# Reshaping a minibinder for ribose-5-phosphate isomerase B

Our target was ribose-5-phosphate isomerase B from Pseudomonadota, an enzyme that interconverts ribose 5-phosphate and ribulose 5-phosphate.

Target sequence: MLSIAIGCDDAAIEMKNQIVIFLQSKNITVVDYSCDQHQEPTMYPDIAIQVALAIKAGKHERGILICGTGIGMSISANKVFGVRAAQCHDTFSAQRARKSNNAQIICLGARVIGPELAKTLIEAWLDAEFDGGGSTEKVERIRYYEQSLHD

The site lay along one of its helices and the neighboring loops. Facing it was a 64-residue minibinder, which approached mainly through its first two helices.

Starting binder: SPVSFDMLVEIAVEALGLGGEPFARRALRPILEADDIQNGRHRSSDELDALIDEVLRRARELRQ

Predicted complex (target, then binder):
């Protein structure tokens, strides 16, 4: 299994650290792009884009991004061509983000959920794989619009 | 498998458009460090900087 990318802003450092420990307890290698890994103040959009670019480069299959709500991380990561990020705060959404939308990044809000729910969502998302079938055409349509709007 | 030079250039072109050269350098370095770990490679900071310089030179050419 490739390492998992994780990144957070200053609102989520404690939750990020708990998730890192959780993933490591499962023998998953984690690479941390969070604000506290930088020598200078770093805003969440920069963190989200760096994680998304690393995924695009094939260095991670999956990423976890955490801010106060998860919304800004999702918006920012989705600016990278070929990367799909989903904000999820329930188990069904976390599963379908992967199964239906082939999301490479799950986005969480440290002000919205606690660490136990976050771990549950991450497990559900990590256990899920893209179903293909009818969902393939829809994901490909997203890619088509990405290409068209950037050309 | 190792990240190709062409992939690094593609990443750099996108990163330059998003945040300019300082951002692109910050985005490329962790990618190369992760690639080194995955492939058992040990490049010094200076070696990584030299590769990043070459990648950015090519990416800037493509953006012109």
């Amino acid at each position: 299994m490739l390492s998992i990318a994780i990144g957070c802003d200053d609102a989520a450092i404690e939750m990020k650290n708990q998730i890192v420990i959780f993933l490591q307890s499962k023998n998953i290698t984690v690479v941390d792009y969070s604000c506290d890994q930088h020598q200078e103040p770093t805003m969440y959009p920069d963190i989200a884009i760096q994680v998304a670019l690393a995924i695009k480069a094939g260095k991670h299959e999956r990423g976890i991004l955490i801010c106060g709500t998860g919304i800004g991380m999702s918006i920012s990561a989705n600016k990278v061509f070929g990367v799909r990020a989903a904000q999820c705060h329930d188990t069904f959404s976390a599963q379908r983000a992967r199964k239906s939308n082939n999301a490479q990044i799950i986005c969480l809000g440290a002000r919205v959920i606690g660490p136990e729910l976050a771990k549950t969502l991450i497990e559900a998302w990590l256990d899920a794989e893209f179903d293909g079938g009818g969902s393939t055409e829809k994901v490909e349509r997203i890619r088509y619009y990405e290409q068209s709007l950037h050309d | 498998s190792p990240v190709s030079f062409d992939m690094l250039v593609e990443i750099a072109v996108e990163a330059l458009g998003l945040g300019g050269e300082p951002f692109a350098r910050r985005a490329l370095r962790p990618i190369l460090e992760a690639d080194d770990i995955q492939n058992g490679r040990h490049r010094s900071s200076d070696e990584l900087d030299a590769l990043i310089d070459e990648v950015l030179r090519r990416a800037r050419e493509l953006r012109q």

Every structure and every effect on binding here was computed, not measured. In each trial, a script made substitutions in the best binder so far, which we'll call the parent.

## Trial 1: I11→V, A34→D and Q38→E

We began with I11→V, A34→D and Q38→E. In the binder's first helix, I11 rested against target L53, K56 and A57. In the second, A34 touched target K59 and Q38 hydrogen-bonded to it.

With these substitutions included, the binder was predicted to underperform the parent. V11 kept the same neighbors and both new acids formed salt bridges with K59, but Q38's hydrogen bonds and binder E10's bridge to target K56 disappeared. No single substitution could be blamed, and we kept the starting design.

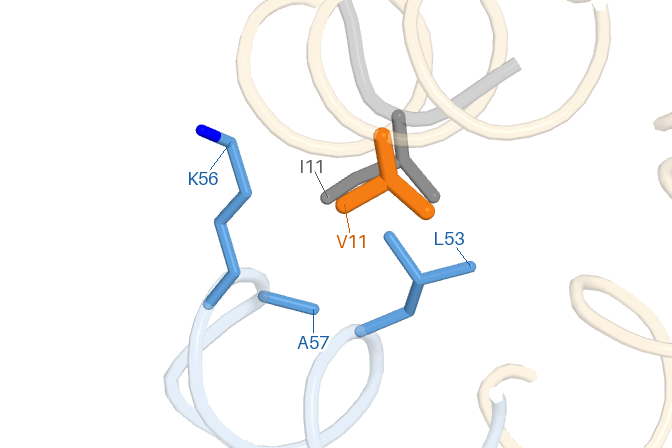
I11→V beside target L53, K56 and A57, with the old side chain gray, the new one orange and target residues blue. Only one of the repeated predictions is pictured each time, with dashes for its possible hydrogen bonds; some don't hold up in repeat predictions, and the text doesn't count them.

## Trial 2: V3→W

Next came V3→W, in the binder's opening loop, where valine only grazed target A57 and K59.

Here's what tryptophan did: it lowered predicted affinity. The variant could not be placed reliably on the target. Perhaps the large ring was hard to accommodate at this edge.

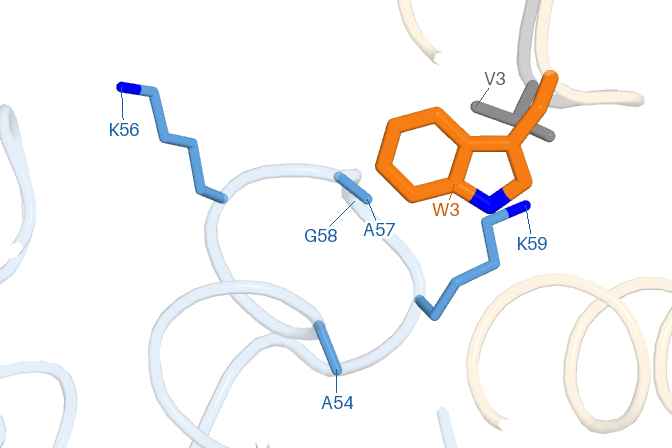
V3→W near target A57, G58 and K59, with the variant overlaid on the parent's pose.

## Trial 3: I11→D

I11→D put a short acid where isoleucine had met target L53, K56 and A57.

With this modification, modelled affinity fell sharply, and no dependable binding arrangement emerged. Despite the nearby lysine, this spot probably needed a nonpolar group, since burying a carboxylate against leucine and alanine costs it its water.

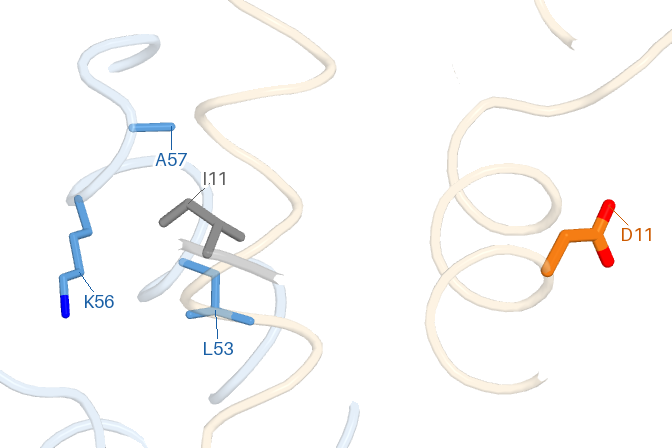
I11→D among target L53, K56 and A57, with the variant superimposed on the parent's pose.

## Trial 4: D6→E, M7→L and I11→V

D6→E, M7→L and I11→V all fell in the first helix. D6 had no consistent target partner, M7 touched target A57, and I11 lay against L53, K56 and A57.

This variant's predicted affinity rose above the parent's, and it became the new parent. The substituted positions kept their contacts, or lack of them. Binder F23 reached target L53, while E10 lost its salt bridge to target K56 and Q38 its bond to the K59 backbone. These contacts did not explain the gain, and the credit belonged to the set.

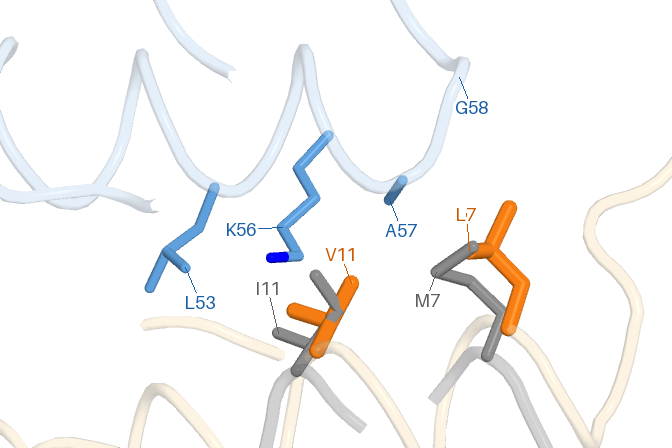
I11→V and M7→L alongside target L53, K56, A57 and G58.

## Trial 5: F23→H

F23→H changed a second-helix ring that lay against target D46, I49 and L53.

We evaluated its predicted effect on binding, and the call was strongly unfavorable. The variant had no trustworthy placement. Histidine is aromatic too, but smaller and more polar, so it probably covered this largely nonpolar patch poorly.

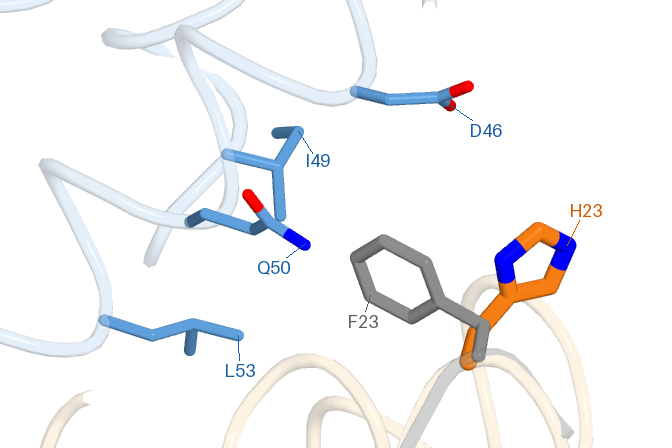
F23→H near target D46, I49, Q50 and L53, with the variant overlaid on the parent's pose.

## Trial 6: D35→A

D35→A trimmed a second-helix aspartate that touched target K59 and formed a salt bridge with it.

The effect on computed binding, judged against the parent, was a large reduction. The binder's position became uncertain. Alanine cannot pair with a charge, which suggested that this bridge helped anchor the second helix.

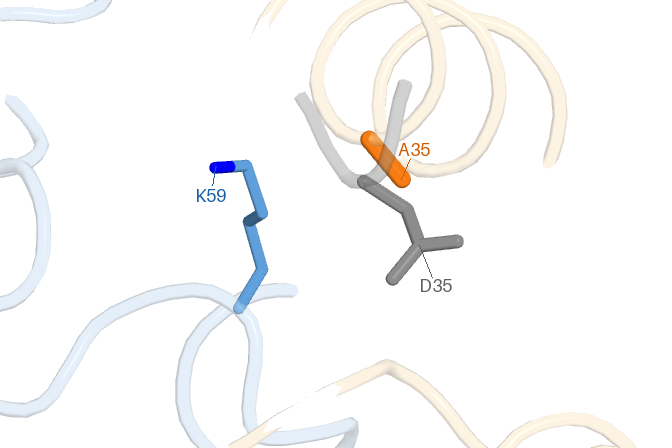
D35→A next to target K59.

## Trial 7: F23→I

With F23→I, a branched aliphatic side chain replaced the ring that met target D46, I49 and L53.

Carrying isoleucine, the binder was expected to fall far short of the parent. I23 merely brushed D46 and no longer reached I49 or L53, although binder E14 picked up target F81. Taken with histidine, this suggested that the position needed both reach and a nonpolar face.

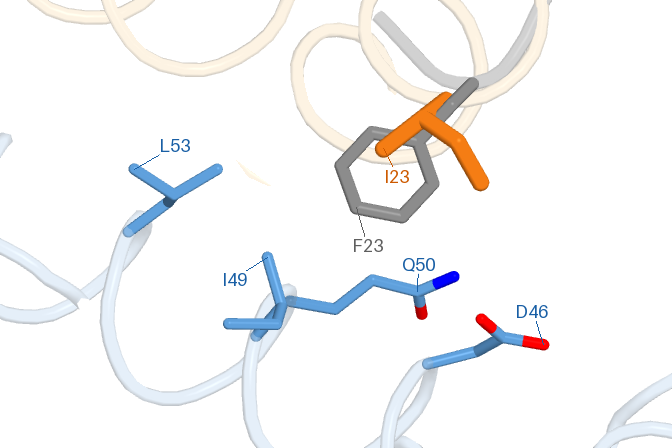
F23→I facing target D46, I49, Q50 and L53.

## Trial 8: E14→D, R26→H and D35→E

Now consider E14→D, R26→H and D35→E. First-helix E14 touched target L53 and V80, bridged to K56 and hydrogen-bonded to the F81 backbone. In the second helix, R26 skimmed target Q50 and D35 paired with K59.

Here's what the trio did: it cut predicted affinity steeply, leaving no reliable pose. Both acids kept their charge but changed length, which may have misaligned their polar contacts. The histidine could also have contributed.

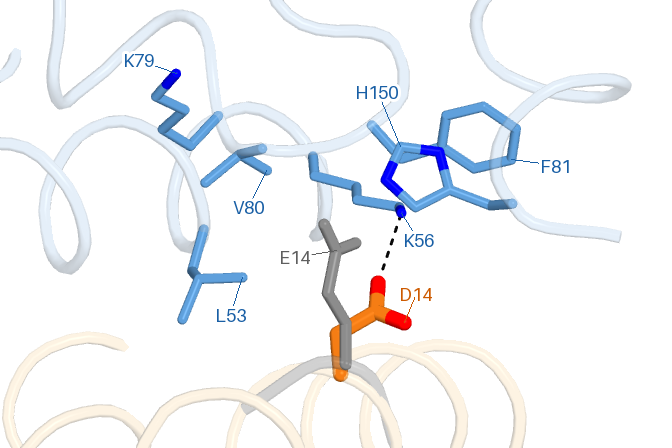
E14→D with target L53, K56, V80 and F81.

## Trial 9: E10→R

E10→R reversed a charge in the first helix, where glutamate lay against target K56.

Through this substitution, modelled affinity dropped a long way, and the complex became ill-defined. The likely reason was repulsion between arginine and lysine. Even without a salt bridge in this parent, the acid may have offered useful attraction.

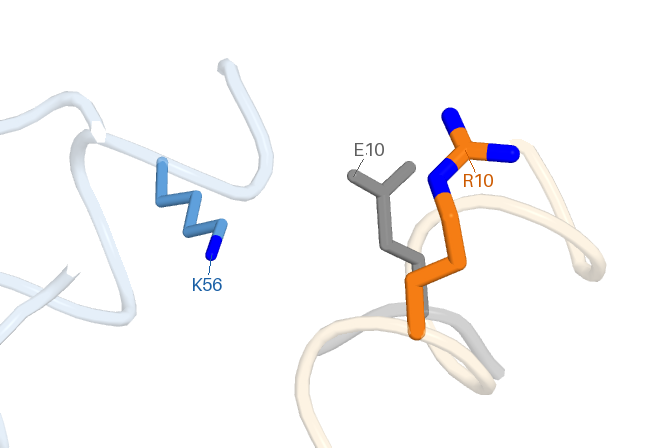
E10→R beside target K56.

## Trial 10: V11→Y

V11→Y placed a phenol ring where valine sat against target L53, K56 and A57.

The variant's predicted affinity sank far below the parent's, with no credible docking arrangement. Tyrosine was probably too bulky. This space had accommodated isoleucine and valine, pointing to a compact, nonpolar side chain.

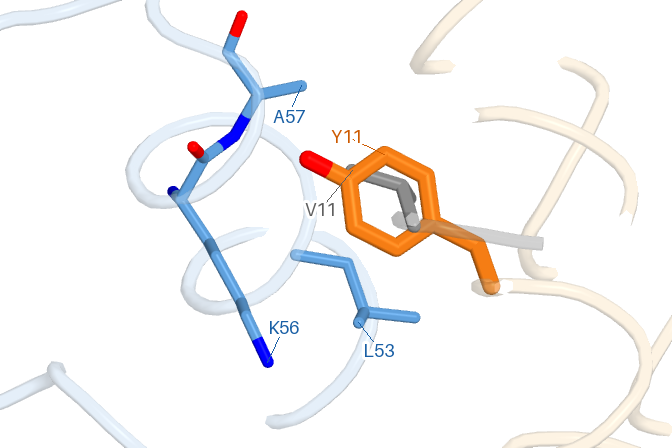
V11→Y among target L53, K56 and A57.

## Trial 11: E14→F, A15→N and N39→W

Then came E14→F, A15→N and N39→W. E14 engaged target L53, K56, V80 and F81. Its neighbor A15 lightly touched target L53, and second-helix N39 just reached K59.

The predicted verdict on this combination was strongly unfavorable, and the binder could not be positioned with any certainty. Phenylalanine can make neither of E14's polar interactions, a plausible cause, but the other substitutions added bulk and might have mattered too.

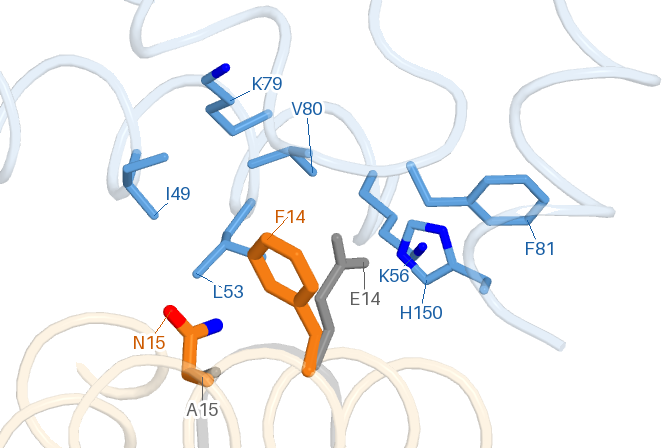
E14→F and A15→N near target L53, K56, V80 and F81, with the variant superimposed on the parent's pose.

## Trial 12: A27→P

A27→P altered a second-helix alanine in glancing contact with target Q50 and L53.

Relative to the parent, the computed effect was a major loss of binding, with no dependable pose. Proline lacks the backbone amide hydrogen that a helix uses, so it may have distorted the segment carrying binder F23 and I31.

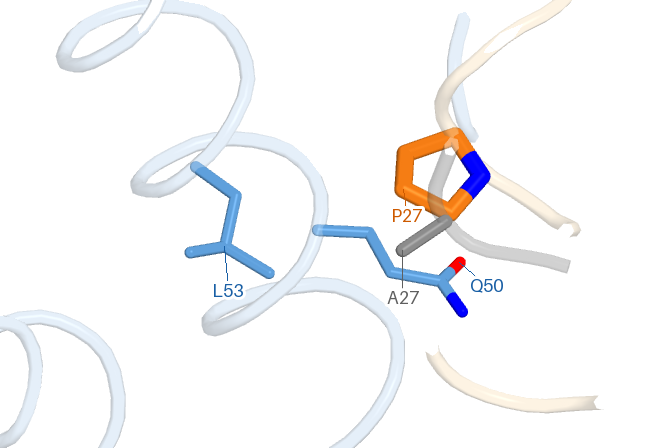
A27→P opposite target Q50 and L53.

## Trial 13: A15→L

A15→L enlarged a first-helix residue that only brushed target L53.

With leucine present, the binder was predicted to trail the parent badly, and its placement was unresolved. A light contact evidently need not mean spare room. Leucine may have crowded L53 or the binder's own helices.

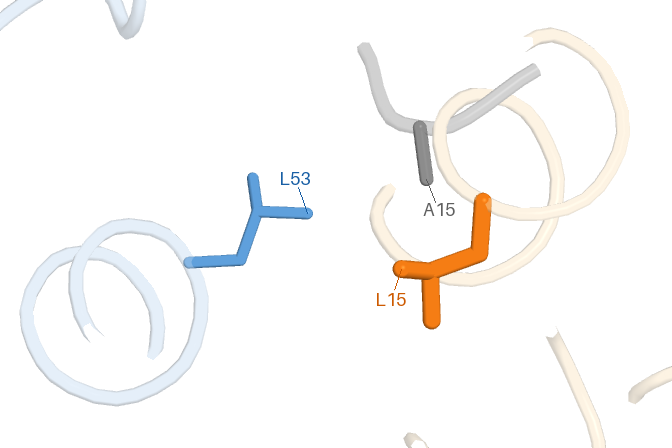
A15→L near target L53.

## Trial 14: A34→E

A34→E introduced an acid into the second helix, where alanine touched target K59.

Here's what glutamate did: it raised predicted affinity greatly, and we carried it forward. E34 hydrogen-bonded to target S3 and lay against H60. Binder Q38 regained its bond to the K59 backbone, and E14 gained contact with target F81.

The benefit probably came from reaching new partners. The shorter aspartate in trial 1 had paired with K59 instead, though its accompanying substitutions prevented a clean comparison.

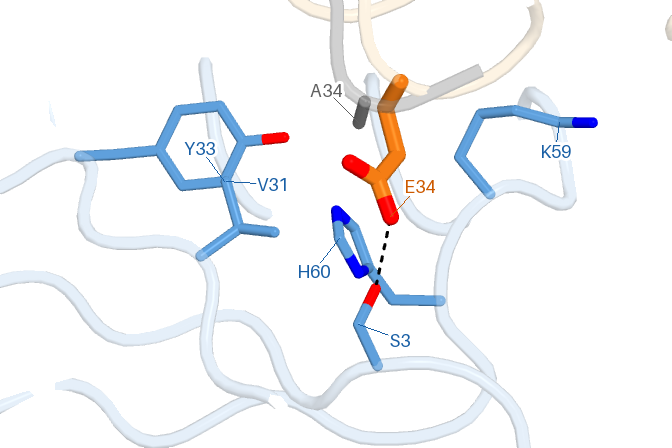
A34→E with target S3, V31, Y33, K59 and H60.

## Trial 15: Q38→E

Q38→E, now on its own, replaced the second-helix amide that hydrogen-bonded to the backbone of target K59.

Modified this way, the binder lost modelled affinity. E38 made a salt bridge with K59 but gave up the backbone bond. Binder E34 gained contacts with target V31 and K59, while L18 lost target I49 and F23 lost D46. With E34 and D35 already nearby, another acid may have been surplus, and glutamate cannot donate a hydrogen bond as glutamine can.

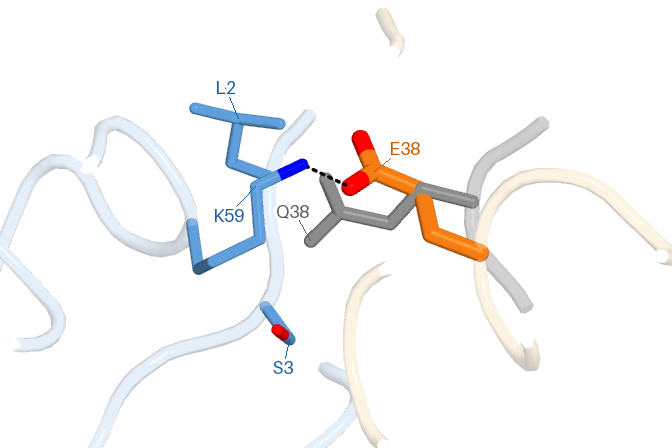
Q38→E beside target L2, S3 and K59.

## Trial 16: L18→F

L18→F brought a ring into the first helix, where leucine touched target I49.

This variant's predicted affinity climbed above the parent's, so it became the parent. F18 kept I49 and extended to target K79 and V80. Binder E34 also gained contact with target K59, while F23 lost L53. The broader ring probably covered nonpolar surface that leucine had left exposed.

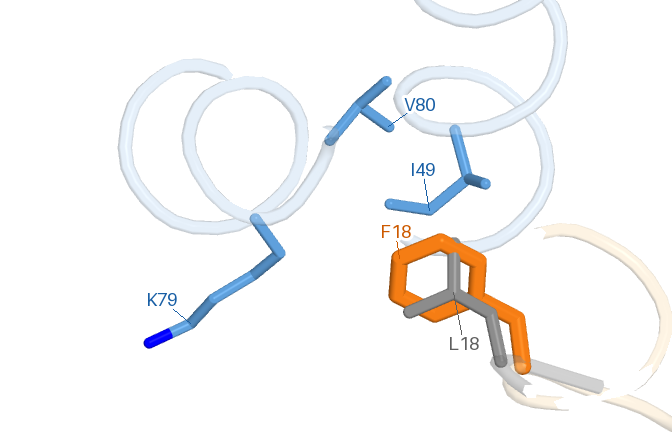
L18→F against target I49, K79 and V80.

## Trial 17: V3→L

V3→L modified the opening loop, where valine made passing contact with target A57 and K59.

The call on predicted binding was neutral, and we retained valine. L3 settled against A57 without an evident benefit. This edge seemed to tolerate a modest enlargement, though not one as large as tryptophan.

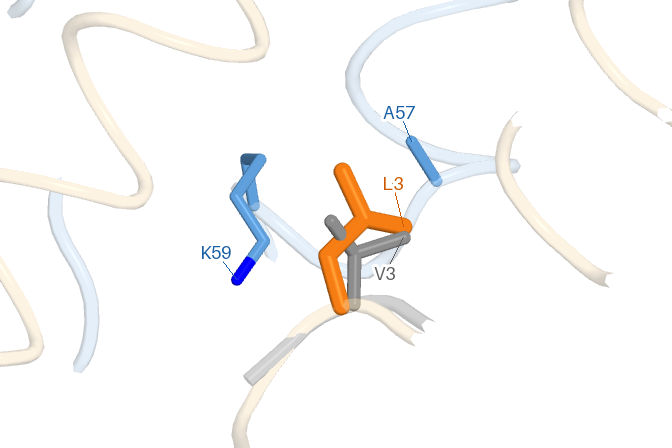
V3→L near target A57 and K59.

## Trial 18: I31→L

I31→L moved the branch point of a second-helix side chain nestled against target L53, A54 and A57.

Judged against the parent, the effect was a reduction in computed binding. L31 kept both alanines but lost L53, while binder V11 lost target K56 and E34 lost K59. Since these side chains are isomers, shape was the likely explanation.

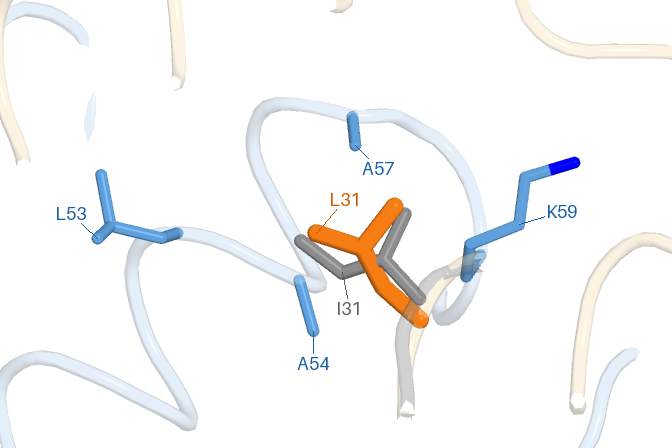
I31→L facing target L53, A54, A57 and K59.

## Trial 19: L7→M, E10→R and I31→M

Here we had L7→M, E10→R and I31→M. Binder L7 touched target A57, E10 again formed a salt bridge with K56, and I31 met L53, A54 and A57.

With this set included, the binder was predicted to do far worse than the parent. Its pose shifted. M7 added contact with target K59, R10 traded K56 for a hydrogen bond to the A57 backbone, and M31 touched Y33, A54 and K59. Binder V11 lost target K56 and A57, and E14 lost V80. The charge reversal had been damaging alone, making it a suspect, but the methionines' share was unknown.

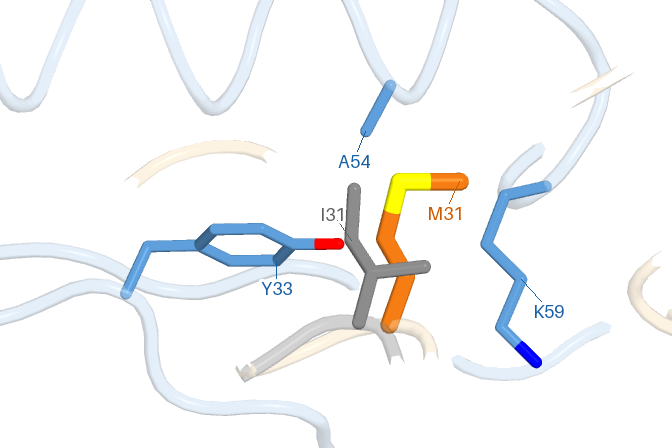
I31→M near target Y33, A54 and K59, with the parent overlaid on the new pose.

## The resulting binder

The best design came from trial 16 and carried D6→E, M7→L, I11→V, L18→F and A34→E. It was predicted to bind far better than the start, with a confidently modelled interface.

Final binder: SPVSFELLVEVAVEALGFGGEPFARRALRPILEEDDIQNGRHRSSDELDALIDEVLRRARELRQ

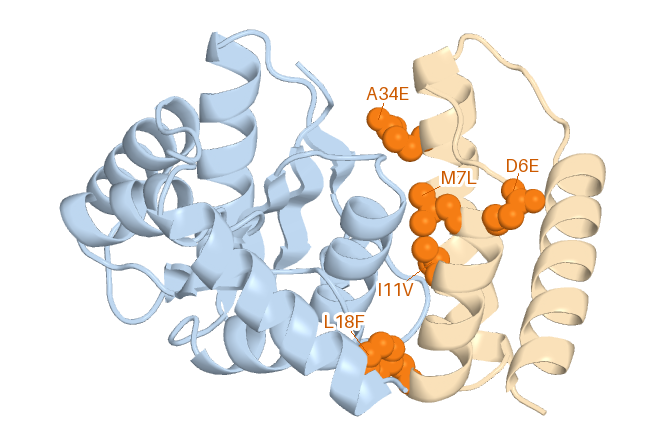
The whole final complex, with the target pale blue, the binder pale orange and side chains differing from the start as orange spheres.

## What this target wants from a binder

So what did the predictions favor? First, closely fitted nonpolar side chains along target I49, L53, A54 and A57. That meant a compact valine or isoleucine at binder position 11, isoleucine at 31, and phenylalanine at both 18 and 23, with F18 extending to target K79 and V80.

Second, they favored well-placed polar groups around that patch. Binder E10 and E14 faced target K56, with E14 also bonding to the F81 backbone, although E14 was never changed alone. At the other end, binder D35 paired with target K59, neutral Q38 hydrogen-bonded to it, and E34 reached target S3 and H60.

The predictions argued against an acid or a large ring at binder position 11, a positive charge at 10, a smaller side chain at 23, and removing the acid at 35. They also disfavored tryptophan at 3, leucine at 15 or 31, proline at 27 and an extra acid at 38. On this surface, they favored extending toward uncovered target residues while preserving the snug center and its flanking charge pairs.